A binder for this site on the regulatory protein RecX from Chlorobium limicola had to cover a largely helical surface where leucines and alanines lie among lysines and other polar residues. The chemical problem was to bury the greasy side chains without leaving their polar neighbours short of water or partners. All structures and binding outcomes described here were computed, and none was measured.

The target sequence: MADHSKNEAAAYALKLLSLRSHSRFELAGKMLRKGYRKELVEEVLDYLVQKQLIDDEAFAKELIGSRSRRKPVGKRKMQFDLIRKGVPENIADALLKEYDGAELCYRAGVRKAAALKGRDESERKKKLEVFLRNRGFDWPVIKETITRLFQTGPECEND

The starting nanobody: QLQLVESGGGLVQPGGSLRLSCEASGFTSKPYFMAWYRQAPGKQRELVAFIFDEFITDYADSVKGRFTISRDNAKNTVYLQMNSLRPEDTAIYYCAKSPGQYRLFRDNYWGKGTPVTVSS

Modelled complex:
């Protein structure tokens, strides 16, 4: 277990990458728990970054896409999830500049509103607001979604 | 056209040896990751060995010390030398190549497979 050769440590890291992509931070953590010394882990990870086998931006893009398809969340919650998975804050922030929280909030809102049929409108609004807040959407985005779903009275007026 | 062509499989007695070959053609990028997988009847495909770059190799525990993966970059070919073969090594052996950088390990290109039977 405690063989610290660069080739063996690199082979272990490559085995993990063969199963799925990893952030640099996540992969380092797994290698340290396997028993490799920190200096060797950093050397191997630098090598794998040089070979473009570790790419935190690509990892983050994949996580954003997968999470958004399955369970849309607000921008702050996505940022937190990326950082917790080891994506550097600067990479997470750059990718999230184009994060369409308003569209995702609307999609989540439409799905949840359908599940609230048979309740009065005031109760549905309150439950929807709580749901969208728990998904991490910002208040302005939630308010816009509520307006689109419940206050569309005059035929497609944009005010 | 992207192709992986395996050869060298066959019927062999326990304790015998076989050498599998996999020739890669049609790939425009250097193949940093090449691997052998196997699938026994009724079981899931499993990783047997891989080679990355020119010298980073690893093996499944069940074949360690008996199998050797190697490559010849001039021929764009990867080999699996299988020694001290056992009946449990009976399977269809597949060559695999990673499609690229950050997708190195998820959407492999696969050969058609070469059957290996170890039976007395």

Numbering runs sequentially along each chain, without an antibody scheme. Each step mutated the incumbent, the best design so far. Initially this was the starting nanobody, which could not be placed reliably on RecX.

The first step put glycine in place of Phe55 and isoleucine in place of Thr57 in CDR2, with histidine in place of Asp107 in CDR3. Predicted binding was reduced. Neither design had a dependable pose, so contacts could not explain why.

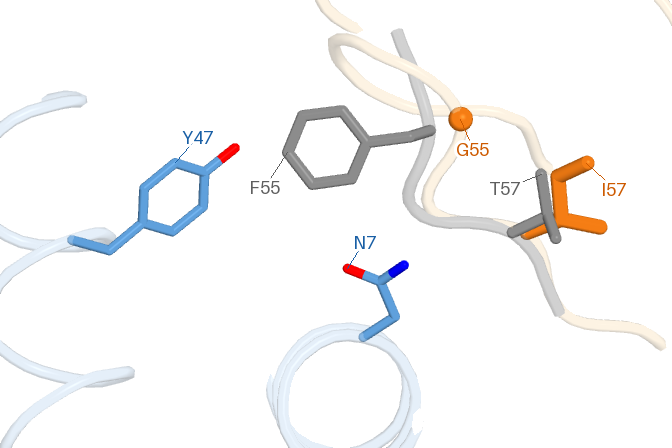
Gly55 and Ile57 near target Asn7 and Tyr47, with old side chains gray, new ones orange and target residues blue. Here and below, any dashes link polar atoms that lie close in one sampled model; a bond that most other predictions lack is treated as absent in the text.

Next came tyrosine in place of each of Phe55 in CDR2 and Gln101 and Arg106 in CDR3. This design came out behind in the prediction. Despite the added aromatic surface, its position remained uncertain.

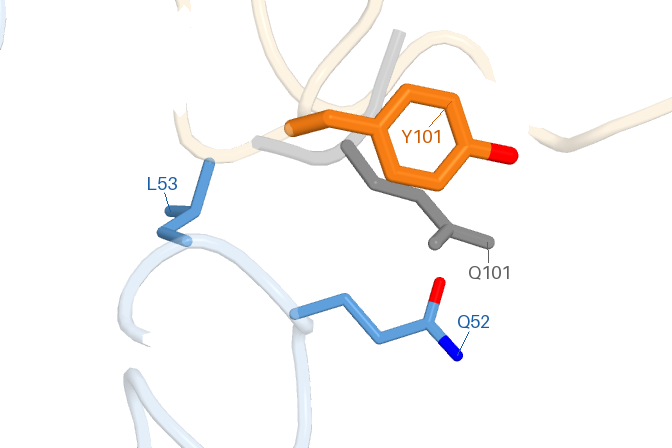
Tyrosine in place of Gln101, with target Gln52 and Leu53.

The third step tried valine in place of Phe50 and methionine in place of Asp53 in CDR2, plus asparagine in place of Phe105 in CDR3. The set was predicted to destabilize the complex. Again there was no trustworthy interface to inspect.

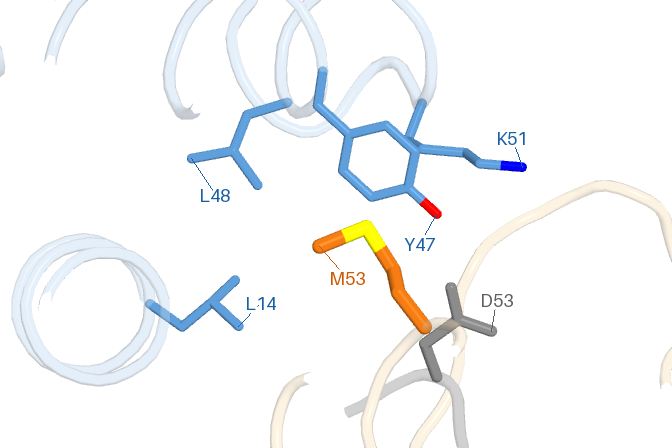
Methionine in place of Asp53, with target Leu14, Tyr47, Leu48 and Lys51.

With leucine in place of Thr57, phenylalanine in place of Gln101 and alanine in place of Phe105, predicted binding was also reduced. Redistributing hydrophobic bulk across these loops left the docking unresolved.

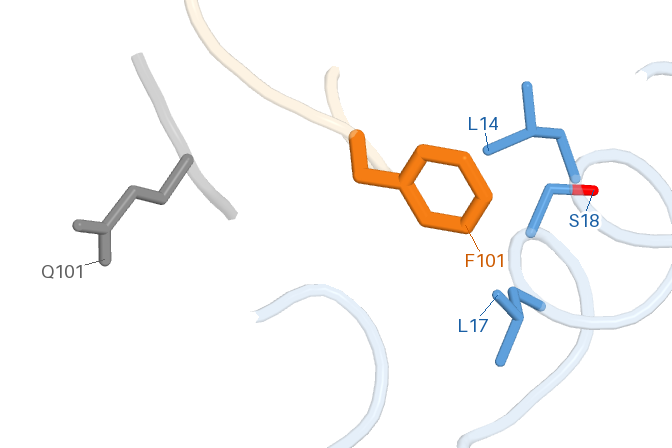
Phenylalanine in place of Gln101 near target Leu14, Leu17 and Ser18, with the old binder laid onto the new pose.

The fifth step combined methionine in place of Phe50, serine in place of Phe55 and leucine in place of Phe105. Predicted binding was essentially unchanged, and the starting design stayed the incumbent. Without a settled pose, this said little about the rings that were removed.

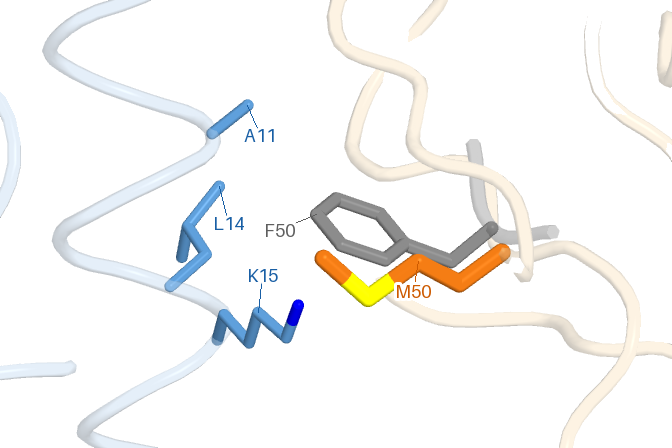
Methionine in place of Phe50, with target Ala11, Leu14 and Lys15.

The sixth step put tyrosine in place of Asp58 in CDR2, with arginine in place of Pro99 and leucine in place of Arg103 in CDR3. Predicted binding was greatly improved, and this became the incumbent. A credible pose emerged, with binder Tyr58 against target Lys15, where a ring could plausibly cover the lysine's hydrocarbon stem. Arg99 and Leu103 made no persistent contact with RecX but may have altered the loop's shape, so the credit belonged to the set.

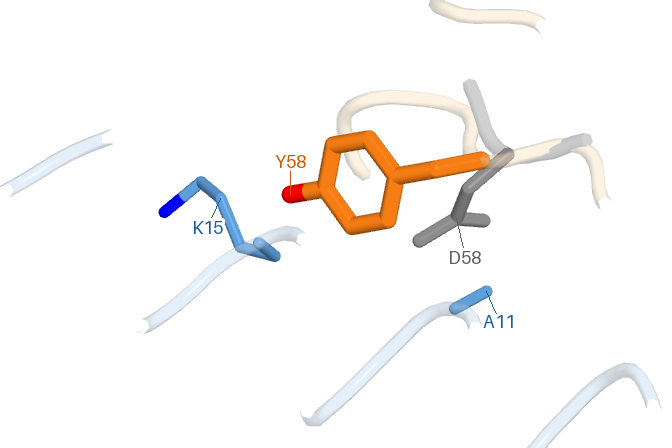
Tyrosine in place of Asp58, with target Ala11 and Lys15.

Proline in place of Phe105 and histidine in place of Asp107 followed. The pair came out ahead in the prediction and was carried forward. Phe105 had rested on target Ser18, which the proline only grazed, and neither residue at 107 held a contact.

The neighbours changed more. Binder Leu103 now packed against target Leu17 and Leu53, and binder Leu104 against target Arg20. Binder Tyr102 gave up its hydrogen bond to target Ser21 and its packing there and on target Ala58. Proline restricts the backbone, so the pair may have reshaped CDR3 to present its leucines.

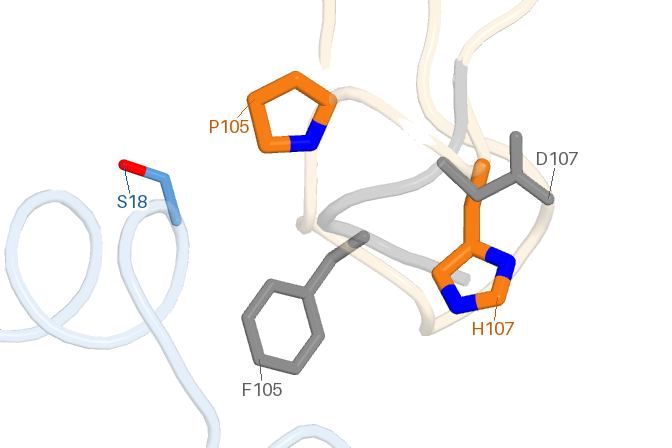
Pro105 and His107 with target Ser18, the old binder superimposed on the new pose.

The eighth step introduced leucine in place of Phe55 and glutamate in place of Tyr58. These mutations were predicted to destabilize the complex severely. Either residue at 55 merely brushed target Asn7. In the incumbent, Tyr58 both packed against target Lys15 and hydrogen-bonded to it, whereas glutamate kept only the packing and formed no salt bridge despite its charge. Losing the tyrosine seemed the likelier cause, and a new hydrogen bond from binder Gln101 to target Gln52 did not compensate.

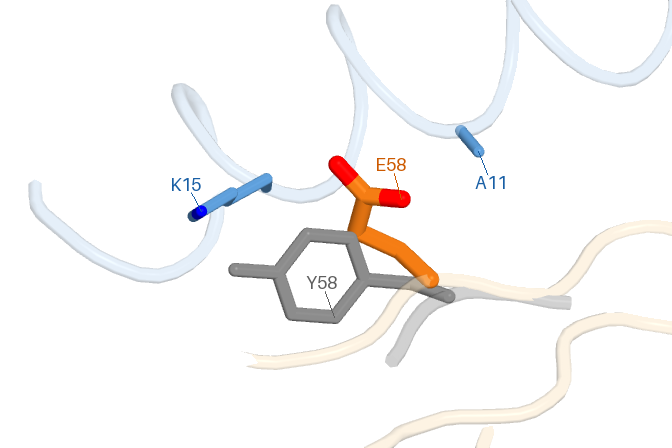
Glutamate in place of Tyr58, with target Ala11 and Lys15.

Serine in place of Phe55, threonine in place of Ile56 and phenylalanine in place of Leu104 together reduced predicted binding. Position 55 stayed marginal. Ile56, in CDR2, had covered target Asn7, Ala10, Ala11 and Tyr47; threonine kept the alanines and reached Leu14 but lost the others. Phe104 added target Ser21 to the leucine's contacts with Leu19 and Arg20. Binder Tyr32 and Phe52 also gained packing on target Lys51, and binder Thr57 a backbone hydrogen bond to target Asn7. A smaller, more polar residue at 56 may have outweighed these gains, though it was not tested alone.

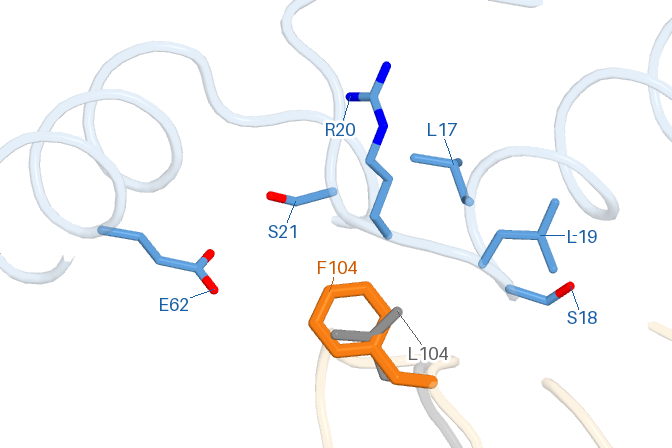
Phenylalanine in place of Leu104, with target Leu17 through Ser21 and Glu62.

The tenth step put serine in place of Leu104 and threonine in place of Pro105. It came out behind in the prediction. The leucine's packing on target Leu19 and Arg20 gave way to glancing contacts along Leu17 to Leu19, while Thr105 made a main-chain hydrogen bond with the backbone of target Ser18. CDR2 also gained contacts with target Asn7, Leu14 and Lys51. Apparently these did not repay the loss of leucine's bulk, proline's rigidity or both.

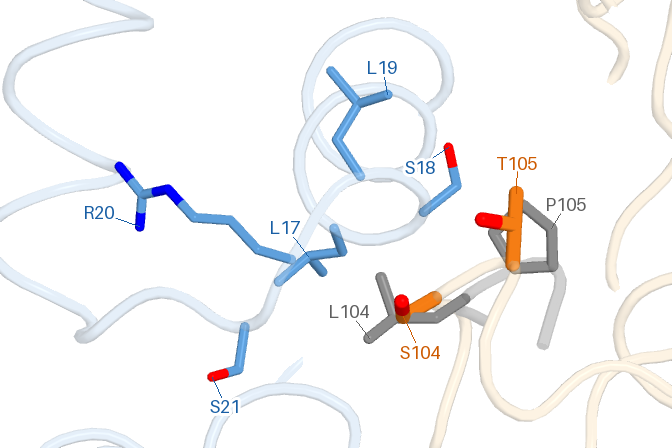
Ser104 and Thr105, with target Leu17 through Ser21.

Within CDR2, glutamate in place of Asp53 and glycine in place of both Glu54 and Phe55 left predicted binding about the same, and the incumbent stood. Glu53 preserved aspartate's hydrogen bond to target Tyr47 and salt bridge to Lys51, and also leaned on that lysine. Binder Phe33 gained target Ser18, while binder Ile56 lost target Tyr47. The side chains at 54 and 55 had offered little or no contact, which probably made them dispensable.

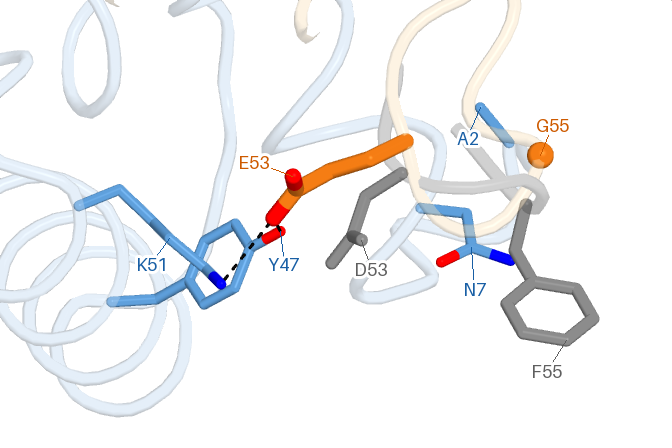
Glu53 and Gly55, with target Ala2, Asn7, Tyr47 and Lys51.

The twelfth step combined glutamate in place of Asp53, proline in place of Gln101 and asparagine in place of Tyr102. They were predicted to stabilize the complex, and all were kept. Glu53 again held target Tyr47 and Lys51. Where Gln101 had packed against target Gln52, proline reached Leu53 too, and binder Leu103 gained target Leu14. Position 102 had no lasting contact before or after. Closer packing of CDR3 over the target's leucines was a reasonable explanation, although no mutation was isolated.

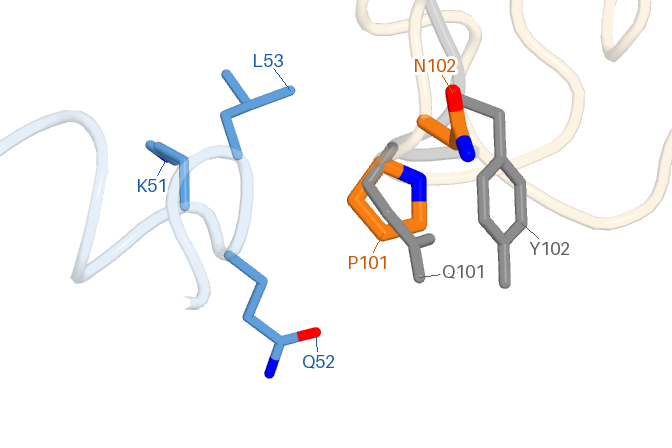
Pro101 and Asn102, with target Lys51, Gln52 and Leu53.

Tyrosine in place of both Phe50 and Glu53 came next, and predicted binding was sharply reduced. Phe50 had lain against target Ala11, Leu14 and Lys15, and Glu53 had paired with target Tyr47 and Lys51. The mutant could no longer be placed with confidence. A hydroxyl in a largely nonpolar contact, loss of the salt bridge, or both could have been responsible.

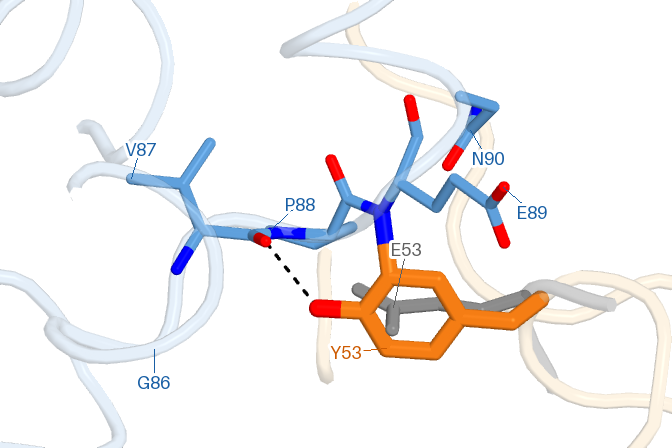
Tyrosine in place of Glu53 near target Gly86 through Asn90, with the old binder laid onto the new pose.

The fourteenth step put phenylalanine in place of Ser29 in CDR1, glycine in place of Glu54 and isoleucine in place of Thr57. It came out roughly level in the prediction and was not adopted. Positions 29 and 54 stayed free of steady contacts, and 57 still skimmed target Ala11. Binder Tyr32 gained a hydrogen bond to the backbone of target Lys51, and binder Phe55 took over from Ile56 against target Asn7. Meanwhile binder Pro101 lost target Leu53, and binder Arg106 its salt bridge to target Glu62. The gains and losses may have cancelled.

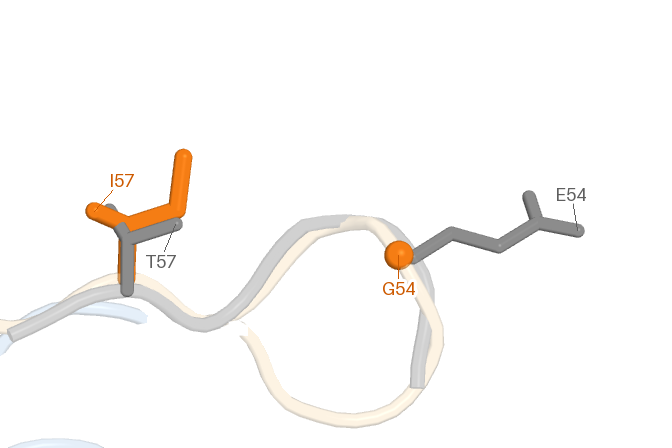
Ile57 and Gly54, with no target residue near enough to draw.

With threonine in place of Phe52, glutamate in place of Tyr58 and tryptophan in place of Pro101, the design fell far behind in the prediction. No reliable pose survived. Phe52, in CDR2, had sat among target Leu14, Tyr47, Lys51 and Leu53, a space threonine probably could not fill. The tyrosine on target Lys15 was also gone, and a bulky indole replaced the compact proline beside target Gln52 and Leu53. Any of these could have contributed.

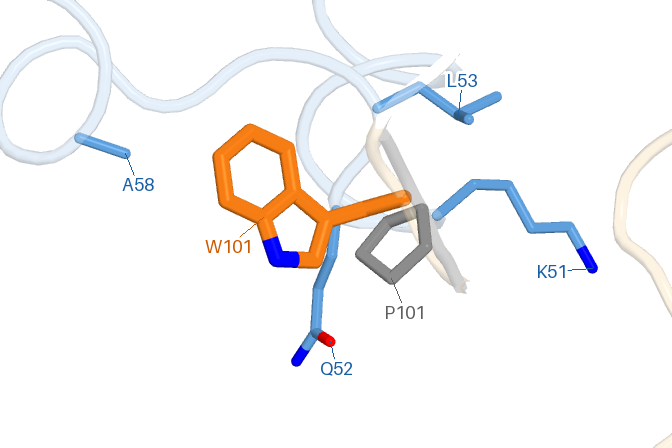
Tryptophan in place of Pro101, with target Lys51, Gln52, Leu53 and Ala58.

The sixteenth step put tyrosine in place of both Ile56 and Leu103. Predicted binding was greatly reduced, and the pose became uncertain. Ile56 had fitted against target Asn7, Ala10, Ala11 and Tyr47, and Leu103 against target Leu14, Leu17, Ser18 and Leu53. One or both sites presumably lacked room for a long ring with a polar tip.

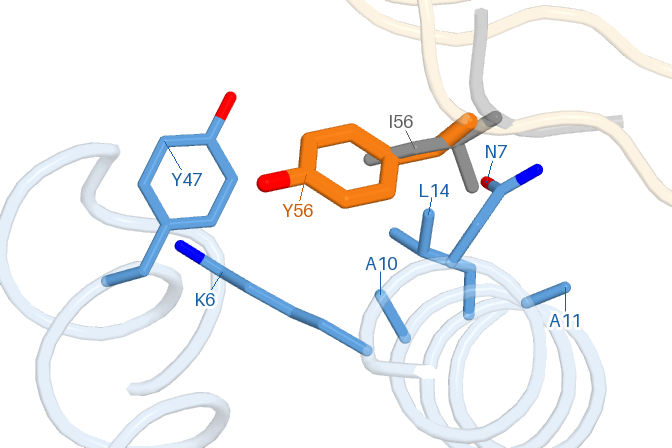
Tyrosine in place of Ile56, with target Lys6, Asn7, Ala10, Ala11, Leu14 and Tyr47.

The best design overall came from the twelfth step and carried the new residues Glu53, Tyr58, Arg99, Pro101, Asn102, Leu103, Pro105 and His107. Its predicted binding was far better than the start's, with moderate confidence in the modelled interface.

Its sequence: QLQLVESGGGLVQPGGSLRLSCEASGFTSKPYFMAWYRQAPGKQRELVAFIFEEFITYYADSVKGRFTISRDNAKNTVYLQMNSLRPEDTAIYYCAKSRGPNLLPRHNYWGKGTPVTVSS

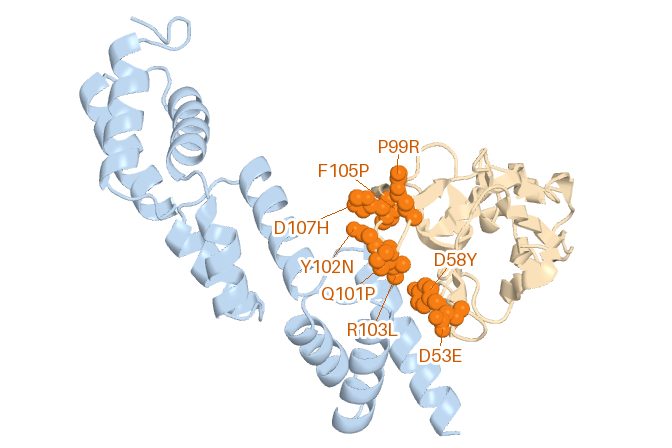
The final complex, with the target pale blue, the binder pale orange and side chains that differ from the start as orange spheres.

The predictions favored a binder that covered the surface around target Leu14 from both CDR2 and CDR3. In CDR2 that meant phenylalanines at 50 and 52 and an aliphatic isoleucine at 56, with an acid at 53 for target Tyr47 and Lys51 and tyrosine at 58 for target Lys15. In CDR3 it meant leucine at 103 among the target's leucines, leucine at 104 against target Arg20, and prolines at 101 and 105, with Arg106 reaching target Glu62. Binder positions 29, 54, 55 and 57 appeared more tolerant. Since every mutation came in company, the things to avoid remained inferences: glutamate at 58, small polar residues at 52, 56 or 104, and larger aromatics at 50, 53, 56, 101 or 103.